# Reading an antibody interface one mutation at a time

These notes follow an antibody Fv, a heavy chain (H:) paired with a light chain (L:), against pyridoxamine 5'-phosphate oxidase from an unclassified Brooklawnia; the target sequence may be a single domain. Every structure and every change in binding described here was computed by a model, not measured. Residues are numbered sequentially along each chain, not by an antibody scheme.

Target: MTIPVDVDQLAKVLGRFGPGYLLTLKPPQADGPAVKVHCVDPVFDDGRLLVPCEHRSAIDNAGQDPRVTIVWPPLVHHGHSLIVDGSAAVHRDRLVVDIVGAILHRPDAHSDGPDWVFGD

Starting design: VH: EVKLLESGGGLVQPGGSQKLSCAASGFSFDGFRMSWVRQAPGKGLEWIGEIKADTGETNYTPSLKDKFIISRDNAKNTLYLQMSKVRSEDTALYYCARGYNGAMAYWGQGTTLTVSS VL: DIVMTQAAFSNPVTLGTSASISCRSSKSVLSDYGEIELYWYLQKPGQSPQLLIYQASNRFSGVPDRFSSSGSGTDFTLRISRVEAEDVGVYYCAQNLDGLTTFGGGTKLEIK

This is the structural model for those sequences.
Amino acid sequence: MTIPVDVDQLAKVLGRFGPGYLLTLKPPQADGPAVKVHCVDPVFDDGRLLVPCEHRSAIDNAGQDPRVTIVWPPLVHHGHSLIVDGSAAVHRDRLVVDIVGAILHRPDAHSDGPDWVFGD
Amino acid sequence: EVKLLESGGGLVQPGGSQKLSCAASGFSFDGFRMSWVRQAPGKGLEWIGEIKADTGETNYTPSLKDKFIISRDNAKNTLYLQMSKVRSEDTALYYCARGYNGAMAYWGQGTTLTVSS
Amino acid sequence: DIVMTQAAFSNPVTLGTSASISCRSSKSVLSDYGEIELYWYLQKPGQSPQLLIYQASNRFSGVPDRFSSSGSGTDFTLRISRVEAEDVGVYYCAQNLDGLTTFGGGTKLEIK
């Protein structure tokens, strides 16, 4: 089950989640899994996500390949996850993420959880 | 759908004060920078200033900065422009605008301030 | 302040042909993080301004692909292919470097 999220509403949607998890792409020659994951606290600002990130590997990965995904798990049992795909640019101690798309998602098996109602 | 509605214009006397409002709906108001722009009759667009979403920081056109105060009330989804000591050159149509990636992406219809001579 | 300069009028164009509108900034509008902070707006007669192009090359949602923007440094051009009657109005360029916006004087597009 997938609900698209308009950028015009994303700030309010984010207010209903805890920390997010930033996924960046490793260089093609790297050993192990292709993706690096870091816990982050993104801030919505004027149509973009600002992602403070102290981790050198995330900054280096985003500099090499700007495609990123951020996932926020639900705060309630069988609620929706928020998934944002974006393009990152490195700026000092943060990533500036241009939003490509945003969705709320849960599998059908979690449909016993609360329905998503967009805010007032 | 994003909606912006300015109000508070009308006829004012020179030397007076005025406060304009911009009522916003259809988006998460507290996530976007908001701006004021004016247009004198028959003239081009003149940027007054902005107020940022995350910090509440304001920026103004330098020549106007002692004259205008921009504020926002996120609980009421309302942007304000406080003007002091108005003069005839302040006669203009005043627009509010919602930001998007550094642009002013959505604009209201404007409210007209007319300063009597 | 960064001064944005535009001619007040474009050469009149025939419907269905291309038009170009020039804009020049007094300084570079390239930000610290590599974005060109140049913007194009259209104000149709009797209407509020509308955003066409943000950050030099990105069309805003709903803007037809016959609008495009090019340029670098301090010289920028908005190009309108297949001009339609609804494209009549005043075109403003603007910069937004370091949170201070300045508009150009506007260029009026004329048909015929």
């Amino acid at each position: 089950m997938t609900i698209p999220v308009d950028v015009d509403q994303l700030a309010k949607v984010l207010g209903r989640f805890g920390p997010g998890y930033l996924l960046t792409l490793k260089p093609p020659q790297a050993d192990g899994p292709a993706v690096k994951v870091h816990c982050v606290d993104p801030v919505f600002d004027d149509g973009r996500l600002l992602v403070p990130c102290e981790h050198r590997s995330a900054i280096d990965n985003a500099g090499q390949d700007p495609r990123v995904t951020i996932v926020w798990p639900p705060l309630v049992h069988h609620g929706h996850s928020l998934i944002v795909d974006g393009s990152a640019a490195v700026h000092r101690d943060r990533l500036v993420v241009d939003i490509v798309g945003a969705i709320l998602h849960r599998p059908d098996a979690h449909s016993d959880g609360p329905d998503w109602v967009f805010g007032d | 759908e994003v909606k912006l509605l300015e109000s508070g214009g009308g006829l004012v006397q020179p030397g007076g004060s005025q406060k304009l409002s911009c009522a916003a709906s259809g988006f998460s108001f507290d996530g976007f920078r908001m701006s004021w722009v004016r247009q004198a009759p028959g003239k081009g667009l003149e940027w007054i200033g902005e107020i940022k979403a995350d910090t509440g920081e304001t920026n103004y056109t330098p020549s106007l900065k002692d004259k205008f105060i921009i504020s926002r009330d996120n609980a009421k989804n309302t942007l304000y422009l406080q003007m002091s000591k108005v003069r005839s050159e302040d006669t203009a149509l005043y627009y509010c605008a919602r930001g998007y990636n550094g642009a002013m992406a959505y604009w209201g219809q404007g409210t007209t301030l007319t300063v009597s001579s | 302040d960064i001064v944005m300069t535009q001619a007040a009028f474009s050469n009149p164009v025939t419907l269905g042909t291309s038009a170009s509108i020039s804009c020049r900034s007094s300084k570079s509008v390239l930000s610290d993080y590599g974005e060109i902070e140049l913007y194009w707006y259209l104000q149709k007669p009797g209407q509020s301004p509308q955003l066409l192009i943000y950050q030099a090359s990105n069309r805003f949602s709903g803007v037809p692909d016959r609008f495009s923007s090019s340029g670098s440094g301090t010289d920028f051009t908005l190009r309108i292919s297949r001009v339609e009657a609804e494209d009549v109005g005043v075109y403003y360029c603007a910069q937004n470097l370091d949170g201070l916006t300045t508009f150009g004087g506007g260029t009026k597009l004329e048909i015929k």

In the starting model, the heavy chain did most of the work. CDR-H1 lay along the target helix from Val7 to Lys12 and reached the target's Asp46. There H:Arg33 formed a salt bridge with Asp46, while H:Gly26, H:Ser28 and H:Gly31 made hydrogen bonds. In CDR-H3, H:Arg98 paired with the target's Asp8, and H:Asn101 and H:Gly102 bonded to Asp46 through their backbones. The light chain touched the rim: L:Tyr33 lay against target His91 and L:Gln55 hydrogen-bonded to Arg48. Two acidic residues, H:Asp54 and L:Glu35, sat near the target's own acids, Asp45 and Asp98. This design was the first baseline.

## 1. L:D32Y + L:E35W

This mutant put two large aromatics into CDR-L1, and it was predicted to be strongly deleterious, so the baseline stayed. L:Asp32 had only grazed target His91, and L:Glu35 had sat near Asp98, an unfavorable pairing of like charges. With both replaced, the model could not place the interface with confidence. The old contacts don't explain so large a loss, and the two mutations can't be separated.

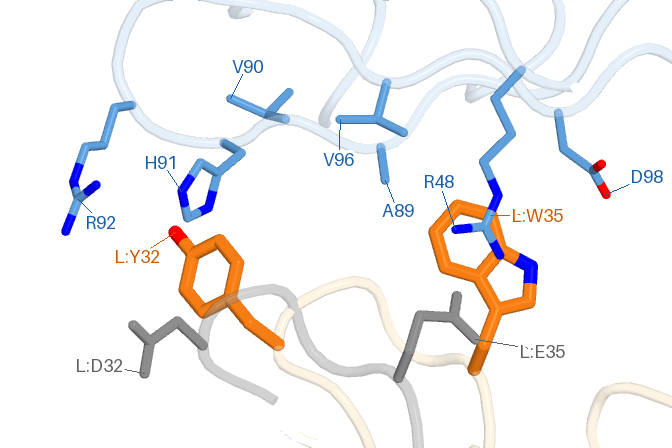
Gray old and orange new side chains for L:E35W and L:D32Y, with blue target residues including His91, Arg92 and Asp98. Dashes in these pictures mark polar contacts in a single prediction; the text counts only contacts that most of the models share.

## 2. H:G99N + L:D32T

Here H:Gly99 in CDR-H3 became asparagine and L:Asp32 in CDR-L1 became threonine. The mutant came out far behind in the prediction, and the baseline was kept. Both original residues made only slight contact, H:Gly99 with target Asp46 and L:Asp32 with His91. No reliable placement survived. The added bulk at H:99 may have crowded the loop, but the pair leaves the cause open.

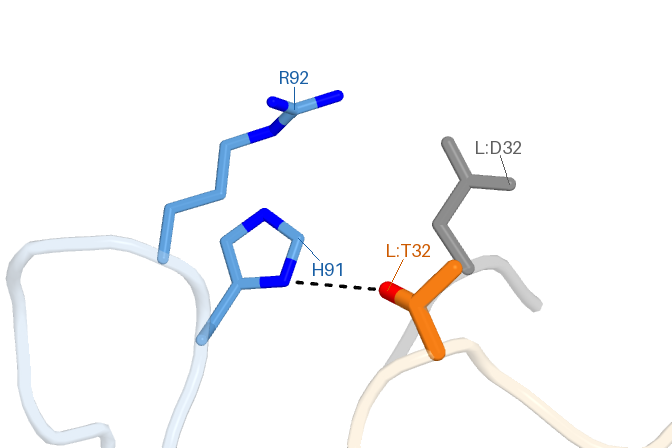
L:D32T beside target residues His91 and Arg92.

## 3. H:G26M + H:Y106H

This mutant changed H:Gly26 in CDR-H1 to methionine and H:Tyr106 in CDR-H3 to histidine. It was much less likely to bind, by the model, so the baseline did not move. H:Gly26 had given a backbone hydrogen bond to target Gln9, and H:Tyr106 had lightly touched Asp8. The binding pose became uncertain. Methionine's much larger side chain possibly disturbed the close approach at Gln9, though the histidine may share the blame.

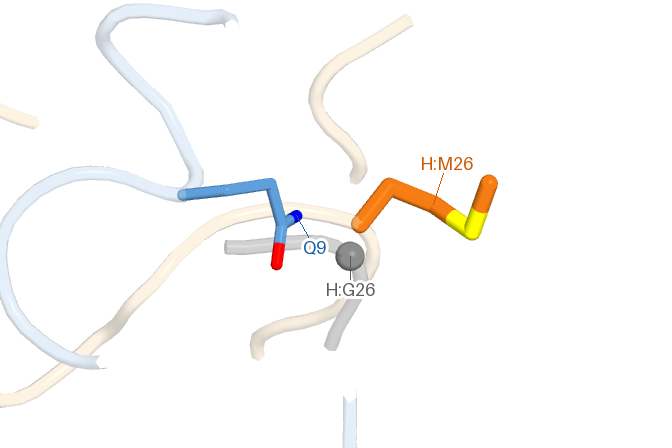
H:G26M beside target residue Gln9.

## 4. L:Y33R

This single mutation replaced the CDR-L1 tyrosine with arginine. It was predicted to improve binding, and the mutant became the new baseline. L:Tyr33 had rested on target His91; L:Arg33 kept that contact and added Val96. It also brought a positive charge near the target's Arg48, which is unfavorable on its face. Meanwhile, the neighboring L:Glu35 gained a salt bridge with Arg48, an attraction that may have outweighed the repulsion.

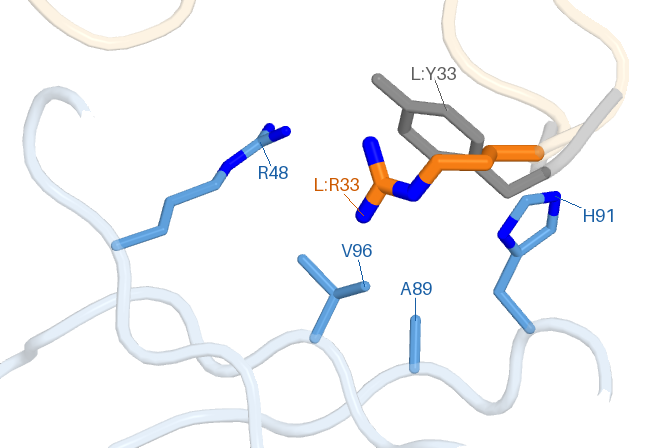
L:Y33R with target residues Arg48, Ala89, His91 and Val96.

## 5. H:G102S + L:Q55K

H:Gly102 in CDR-H3 became serine, and L:Gln55 in CDR-L2 became lysine. Together they were predicted to be beneficial, and the mutant was carried forward. H:Ser102 kept the backbone hydrogen bond to target Asp46. L:Lys55 gave up glutamine's hydrogen bond to Arg48 and set like charges side by side. Elsewhere, H:Asn101 gained a hydrogen bond to Arg48, which perhaps helped offset that cost. Neither mutation can claim the gain alone.

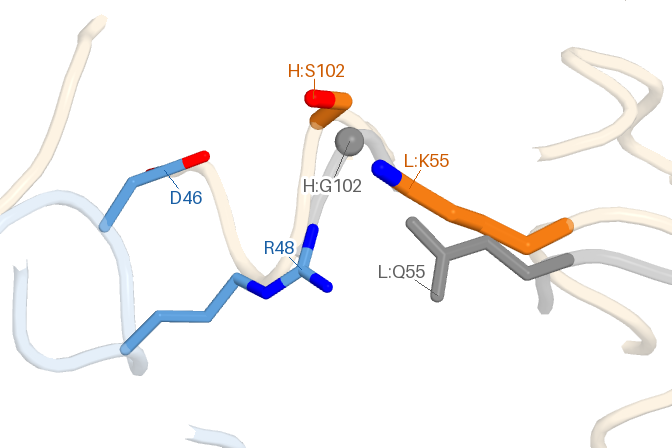
H:G102S and L:Q55K with target residues Asp46 and Arg48.

## 6. H:G31A + H:G99F

This mutant filled two glycine positions, with alanine in CDR-H1 and phenylalanine in CDR-H3. Affinity was expected to fall sharply, and the baseline remained. H:Gly31 had shared a backbone-to-backbone hydrogen bond with target Asp46, and H:Gly99 had brushed the same residue. The model lost confidence in how the partners met. Extra side-chain volume near Asp46 is a plausible reason, at either position or both.

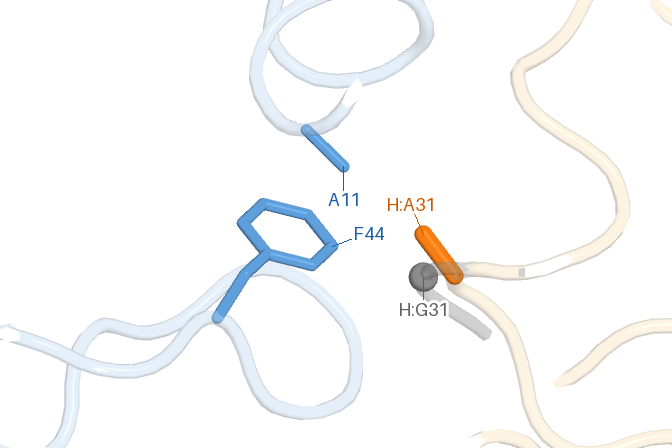
H:G31A with target residues Ala11 and Phe44.

## 7. H:G31F + L:D32T

Phenylalanine replaced H:Gly31 in CDR-H1, and threonine replaced L:Asp32 in CDR-L1. The mutant was predicted to be severely deleterious, leaving the baseline in place. The glycine's backbone bond to target Asp46 and the aspartate's faint contact with His91 were no longer supported by a dependable model. Phenylalanine is far larger than glycine, so crowding is again a reasonable guess, but the threonine was not tested alone.

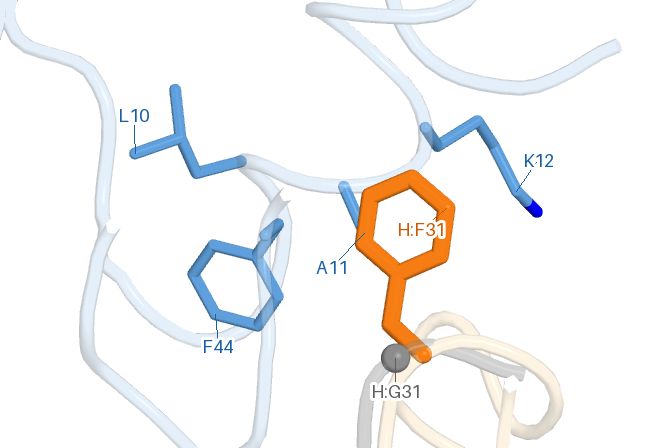
H:G31F laid onto the earlier design's pose, with target residues Leu10, Ala11, Lys12 and Phe44.

## 8. H:Y100R + L:E35M

In this mutant, arginine took the place of H:Tyr100 in CDR-H3, and methionine that of L:Glu35 in CDR-L1. The model predicted a large impairment of binding, and the baseline held. H:Tyr100 had covered target Val7 and Gly47, with a backbone hydrogen bond to Asp46; L:Glu35 had bridged to Arg48. Neither arrangement was confidently retained. Uncharged methionine cannot form that salt bridge, which may have contributed alongside the loss of the tyrosine ring.

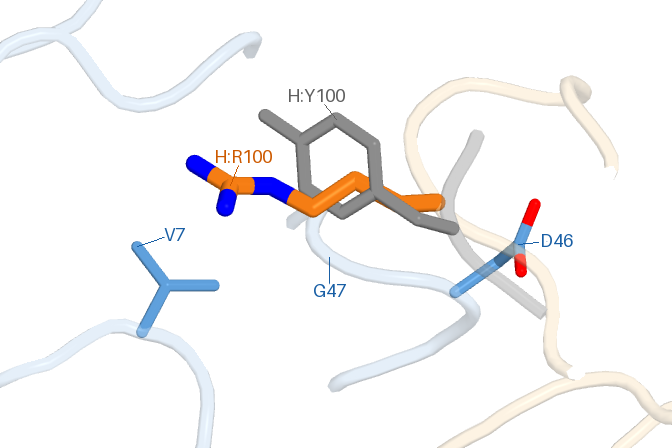
H:Y100R with target residues Val7, Asp46 and Gly47.

## 9. H:R33K + L:E35Y

H:Arg33 in CDR-H1 became lysine, and L:Glu35 in CDR-L1 became tyrosine. This mutant came out far behind in the prediction, and the baseline was unchanged. H:Arg33 had met target Asp46 through a salt bridge, side-chain contact and a backbone hydrogen bond. Lysine is also positive, yet the predicted interface became unreliable. Charge alone may therefore not suffice at H:33, although the loss of acidic L:Glu35, the partner of Arg48, clouds that reading.

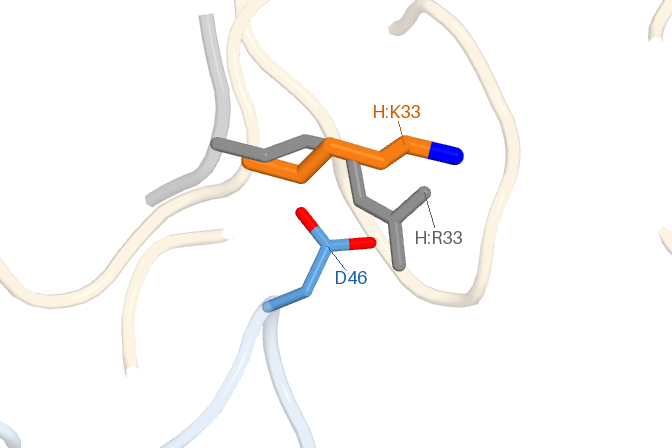
H:R33K with target residue Asp46.

## 10. H:R98I + H:G99P

Two adjacent CDR-H3 residues changed, arginine to isoleucine and glycine to proline. The mutant was predicted to be strongly deleterious, and the baseline stood. H:Arg98 had formed a salt bridge with target Asp8, while H:Gly99 had lightly touched Asp46. The model offered no trustworthy interface afterward. Isoleucine has no charge to offer Asp8, a likely part of the loss, but rigid proline next door could also have mattered.

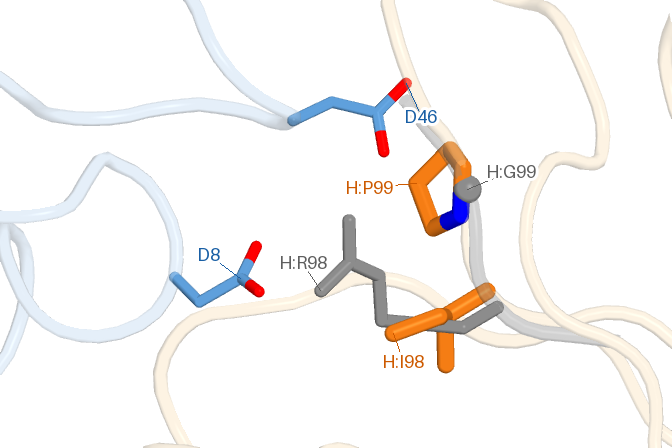
H:R98I and H:G99P laid onto the earlier design's pose, with target residues Asp8 and Asp46.

## 11. H:D54L + H:N101Q

Leucine replaced H:Asp54 in CDR-H2, and glutamine replaced H:Asn101 in CDR-H3. The mutant was more likely to bind, by the model, and became the baseline. H:Asp54 had scarcely met target Val43; H:Leu54 lay against both Val43 and Asp45. H:Gln101 preserved asparagine's contacts with Asp46 and Arg48. The new nonpolar contact with Val43 may account for some of the gain, but the mutations were not separated.

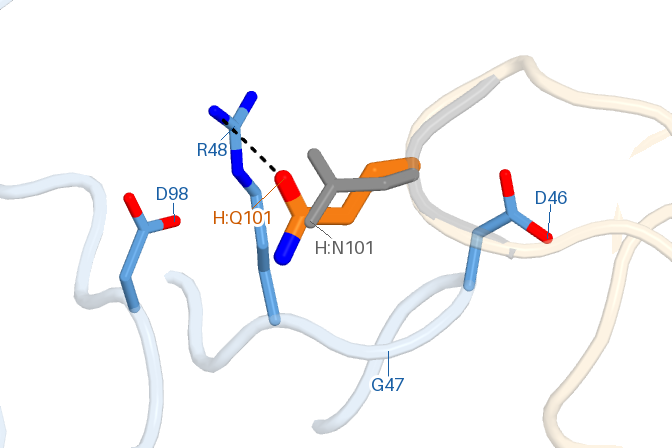
H:N101Q with target residues Asp46, Gly47, Arg48 and Asp98.

## 12. H:G31S + H:Y106L

This mutant placed serine at H:31 in CDR-H1 and leucine at H:106 in CDR-H3. Its affinity was expected to be greatly reduced, so the baseline was retained. H:Ser31 kept the backbone bond to target Asp46 and even touched Phe44, whereas H:Leu106 lost tyrosine's light contact with Asp8. Nearby, H:Ser28 lost its hydrogen bond to the backbone of Gln9 and its contact with Ala11, and H:Phe32 left Asp8. Added size at H:31 may have shifted CDR-H1, but H:Y106L could have contributed.

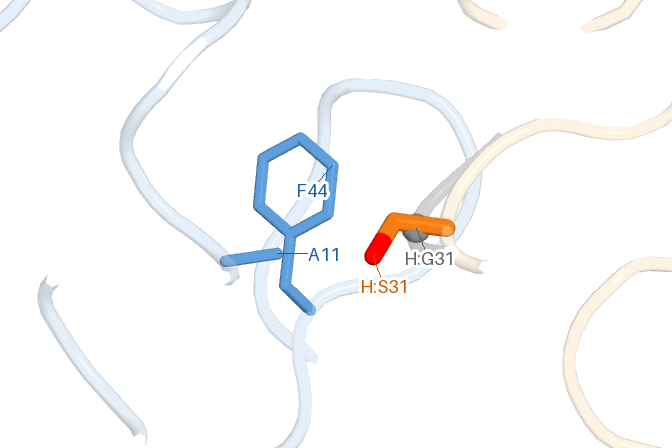
H:G31S with target residues Ala11 and Phe44.

## 13. H:R33Y + H:G99S

Tyrosine replaced H:Arg33 in CDR-H1, and serine replaced H:Gly99 in CDR-H3. Binding was predicted to be badly impaired, and the baseline survived. The arginine's salt bridge with target Asp46 had no counterpart in a confident new model. Neutral tyrosine cannot supply that charge pairing, a probable cost, while the serine's share is unknown.

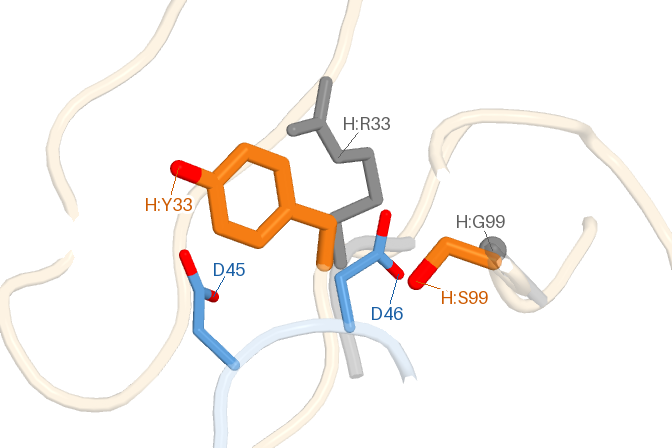
H:R33Y and H:G99S laid onto the earlier design's pose, with target residues Asp45 and Asp46.

## 14. H:S28V

Valine replaced H:Ser28 in CDR-H1, alone. The mutation was predicted to be deleterious, by a plain rather than a large margin, and the baseline was kept. The serine side chain had hydrogen-bonded to the target backbone at Asp8, Gln9 and Lys12. Valine retained the backbone-to-backbone bond with Asp8 and lay against Gln9, Ala11 and Lys12, but its nonpolar side chain cannot hydrogen-bond. That loss probably explains the result.

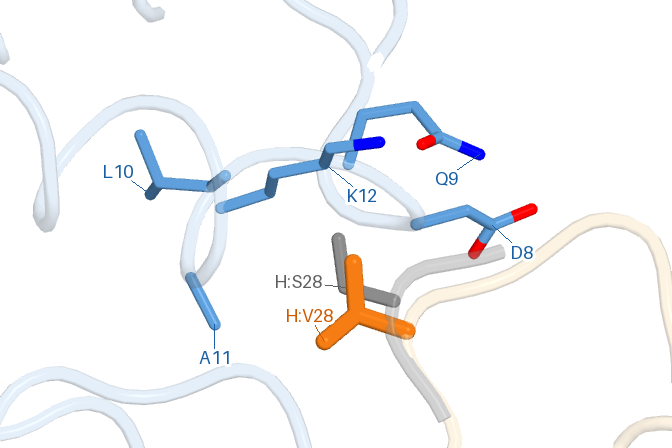
H:S28V with target residues Asp8, Gln9, Leu10, Ala11 and Lys12.

## 15. H:S28H + H:R98Y

Histidine replaced H:Ser28 in CDR-H1, and tyrosine replaced H:Arg98 in CDR-H3. The mutant was far less likely to bind, by the model, and the baseline remained. Serine's bonds to the helix backbone and arginine's salt bridge with target Asp8 were both at stake, and no secure pose emerged. Tyrosine lacks arginine's positive charge, which may have weakened the hold on Asp8; histidine's larger size may also have hurt.

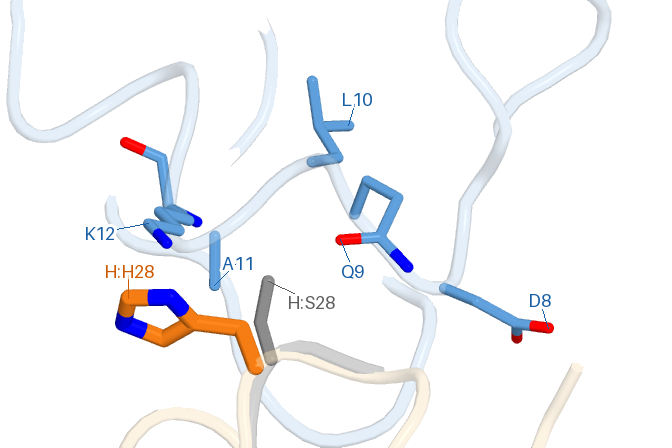
H:S28H laid onto the earlier design's pose, with target residues Asp8, Gln9, Leu10, Ala11 and Lys12.

## The final design

The best design was the mutant from section 11, carrying H:D54L, H:N101Q, H:G102S, L:Y33R and L:Q55K. It was predicted to be far better than the start, with a confidently modelled interface.

Final design: VH: EVKLLESGGGLVQPGGSQKLSCAASGFSFDGFRMSWVRQAPGKGLEWIGEIKALTGETNYTPSLKDKFIISRDNAKNTLYLQMSKVRSEDTALYYCARGYQSAMAYWGQGTTLTVSS VL: DIVMTQAAFSNPVTLGTSASISCRSSKSVLSDRGEIELYWYLQKPGQSPQLLIYKASNRFSGVPDRFSSSGSGTDFTLRISRVEAEDVGVYYCAQNLDGLTTFGGGTKLEIK

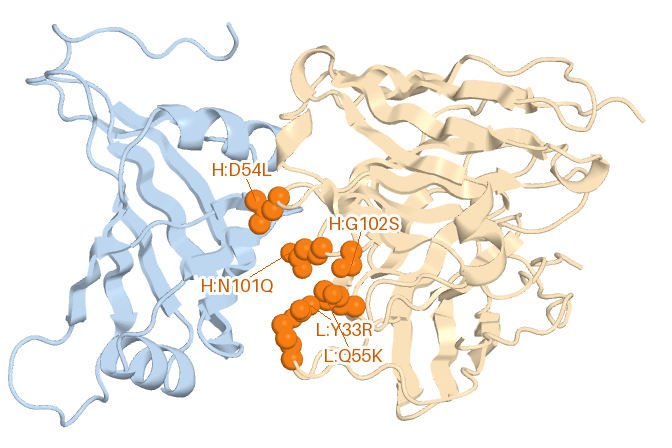
The whole final complex, with the target pale blue, the binder pale orange, and the side chains that differ from the start as orange spheres.

## What this target wants from a binder

The predictions favored a binder that answered the target's charges. Arginine at H:33 faced Asp46 and arginine at H:98 faced Asp8; every replacement tried at either position fell far behind, though always beside a second mutation. Glutamate at L:35 is worth keeping for its salt bridge with Arg48, with the same caution.

Along the target helix, H:28 favored a small polar side chain. Valine, tested alone, cost predicted binding. Glycine looked best at H:26, H:31 and H:99, where every larger residue tried came with a large loss, again never in isolation. The tyrosine at H:100 also seems worth preserving.

At the edges there was room to improve. Arginine at L:33 helped on its own. Leucine at H:54 with glutamine at H:101, and serine at H:102 with lysine at L:55, helped as pairs. Since L:Arg33 and L:Lys55 both sat near the target's Arg48, a like-charge contact was not enough to rule a mutation out. The main things to avoid are bulk at the tight glycines and the loss of charge opposite Asp8 and Asp46.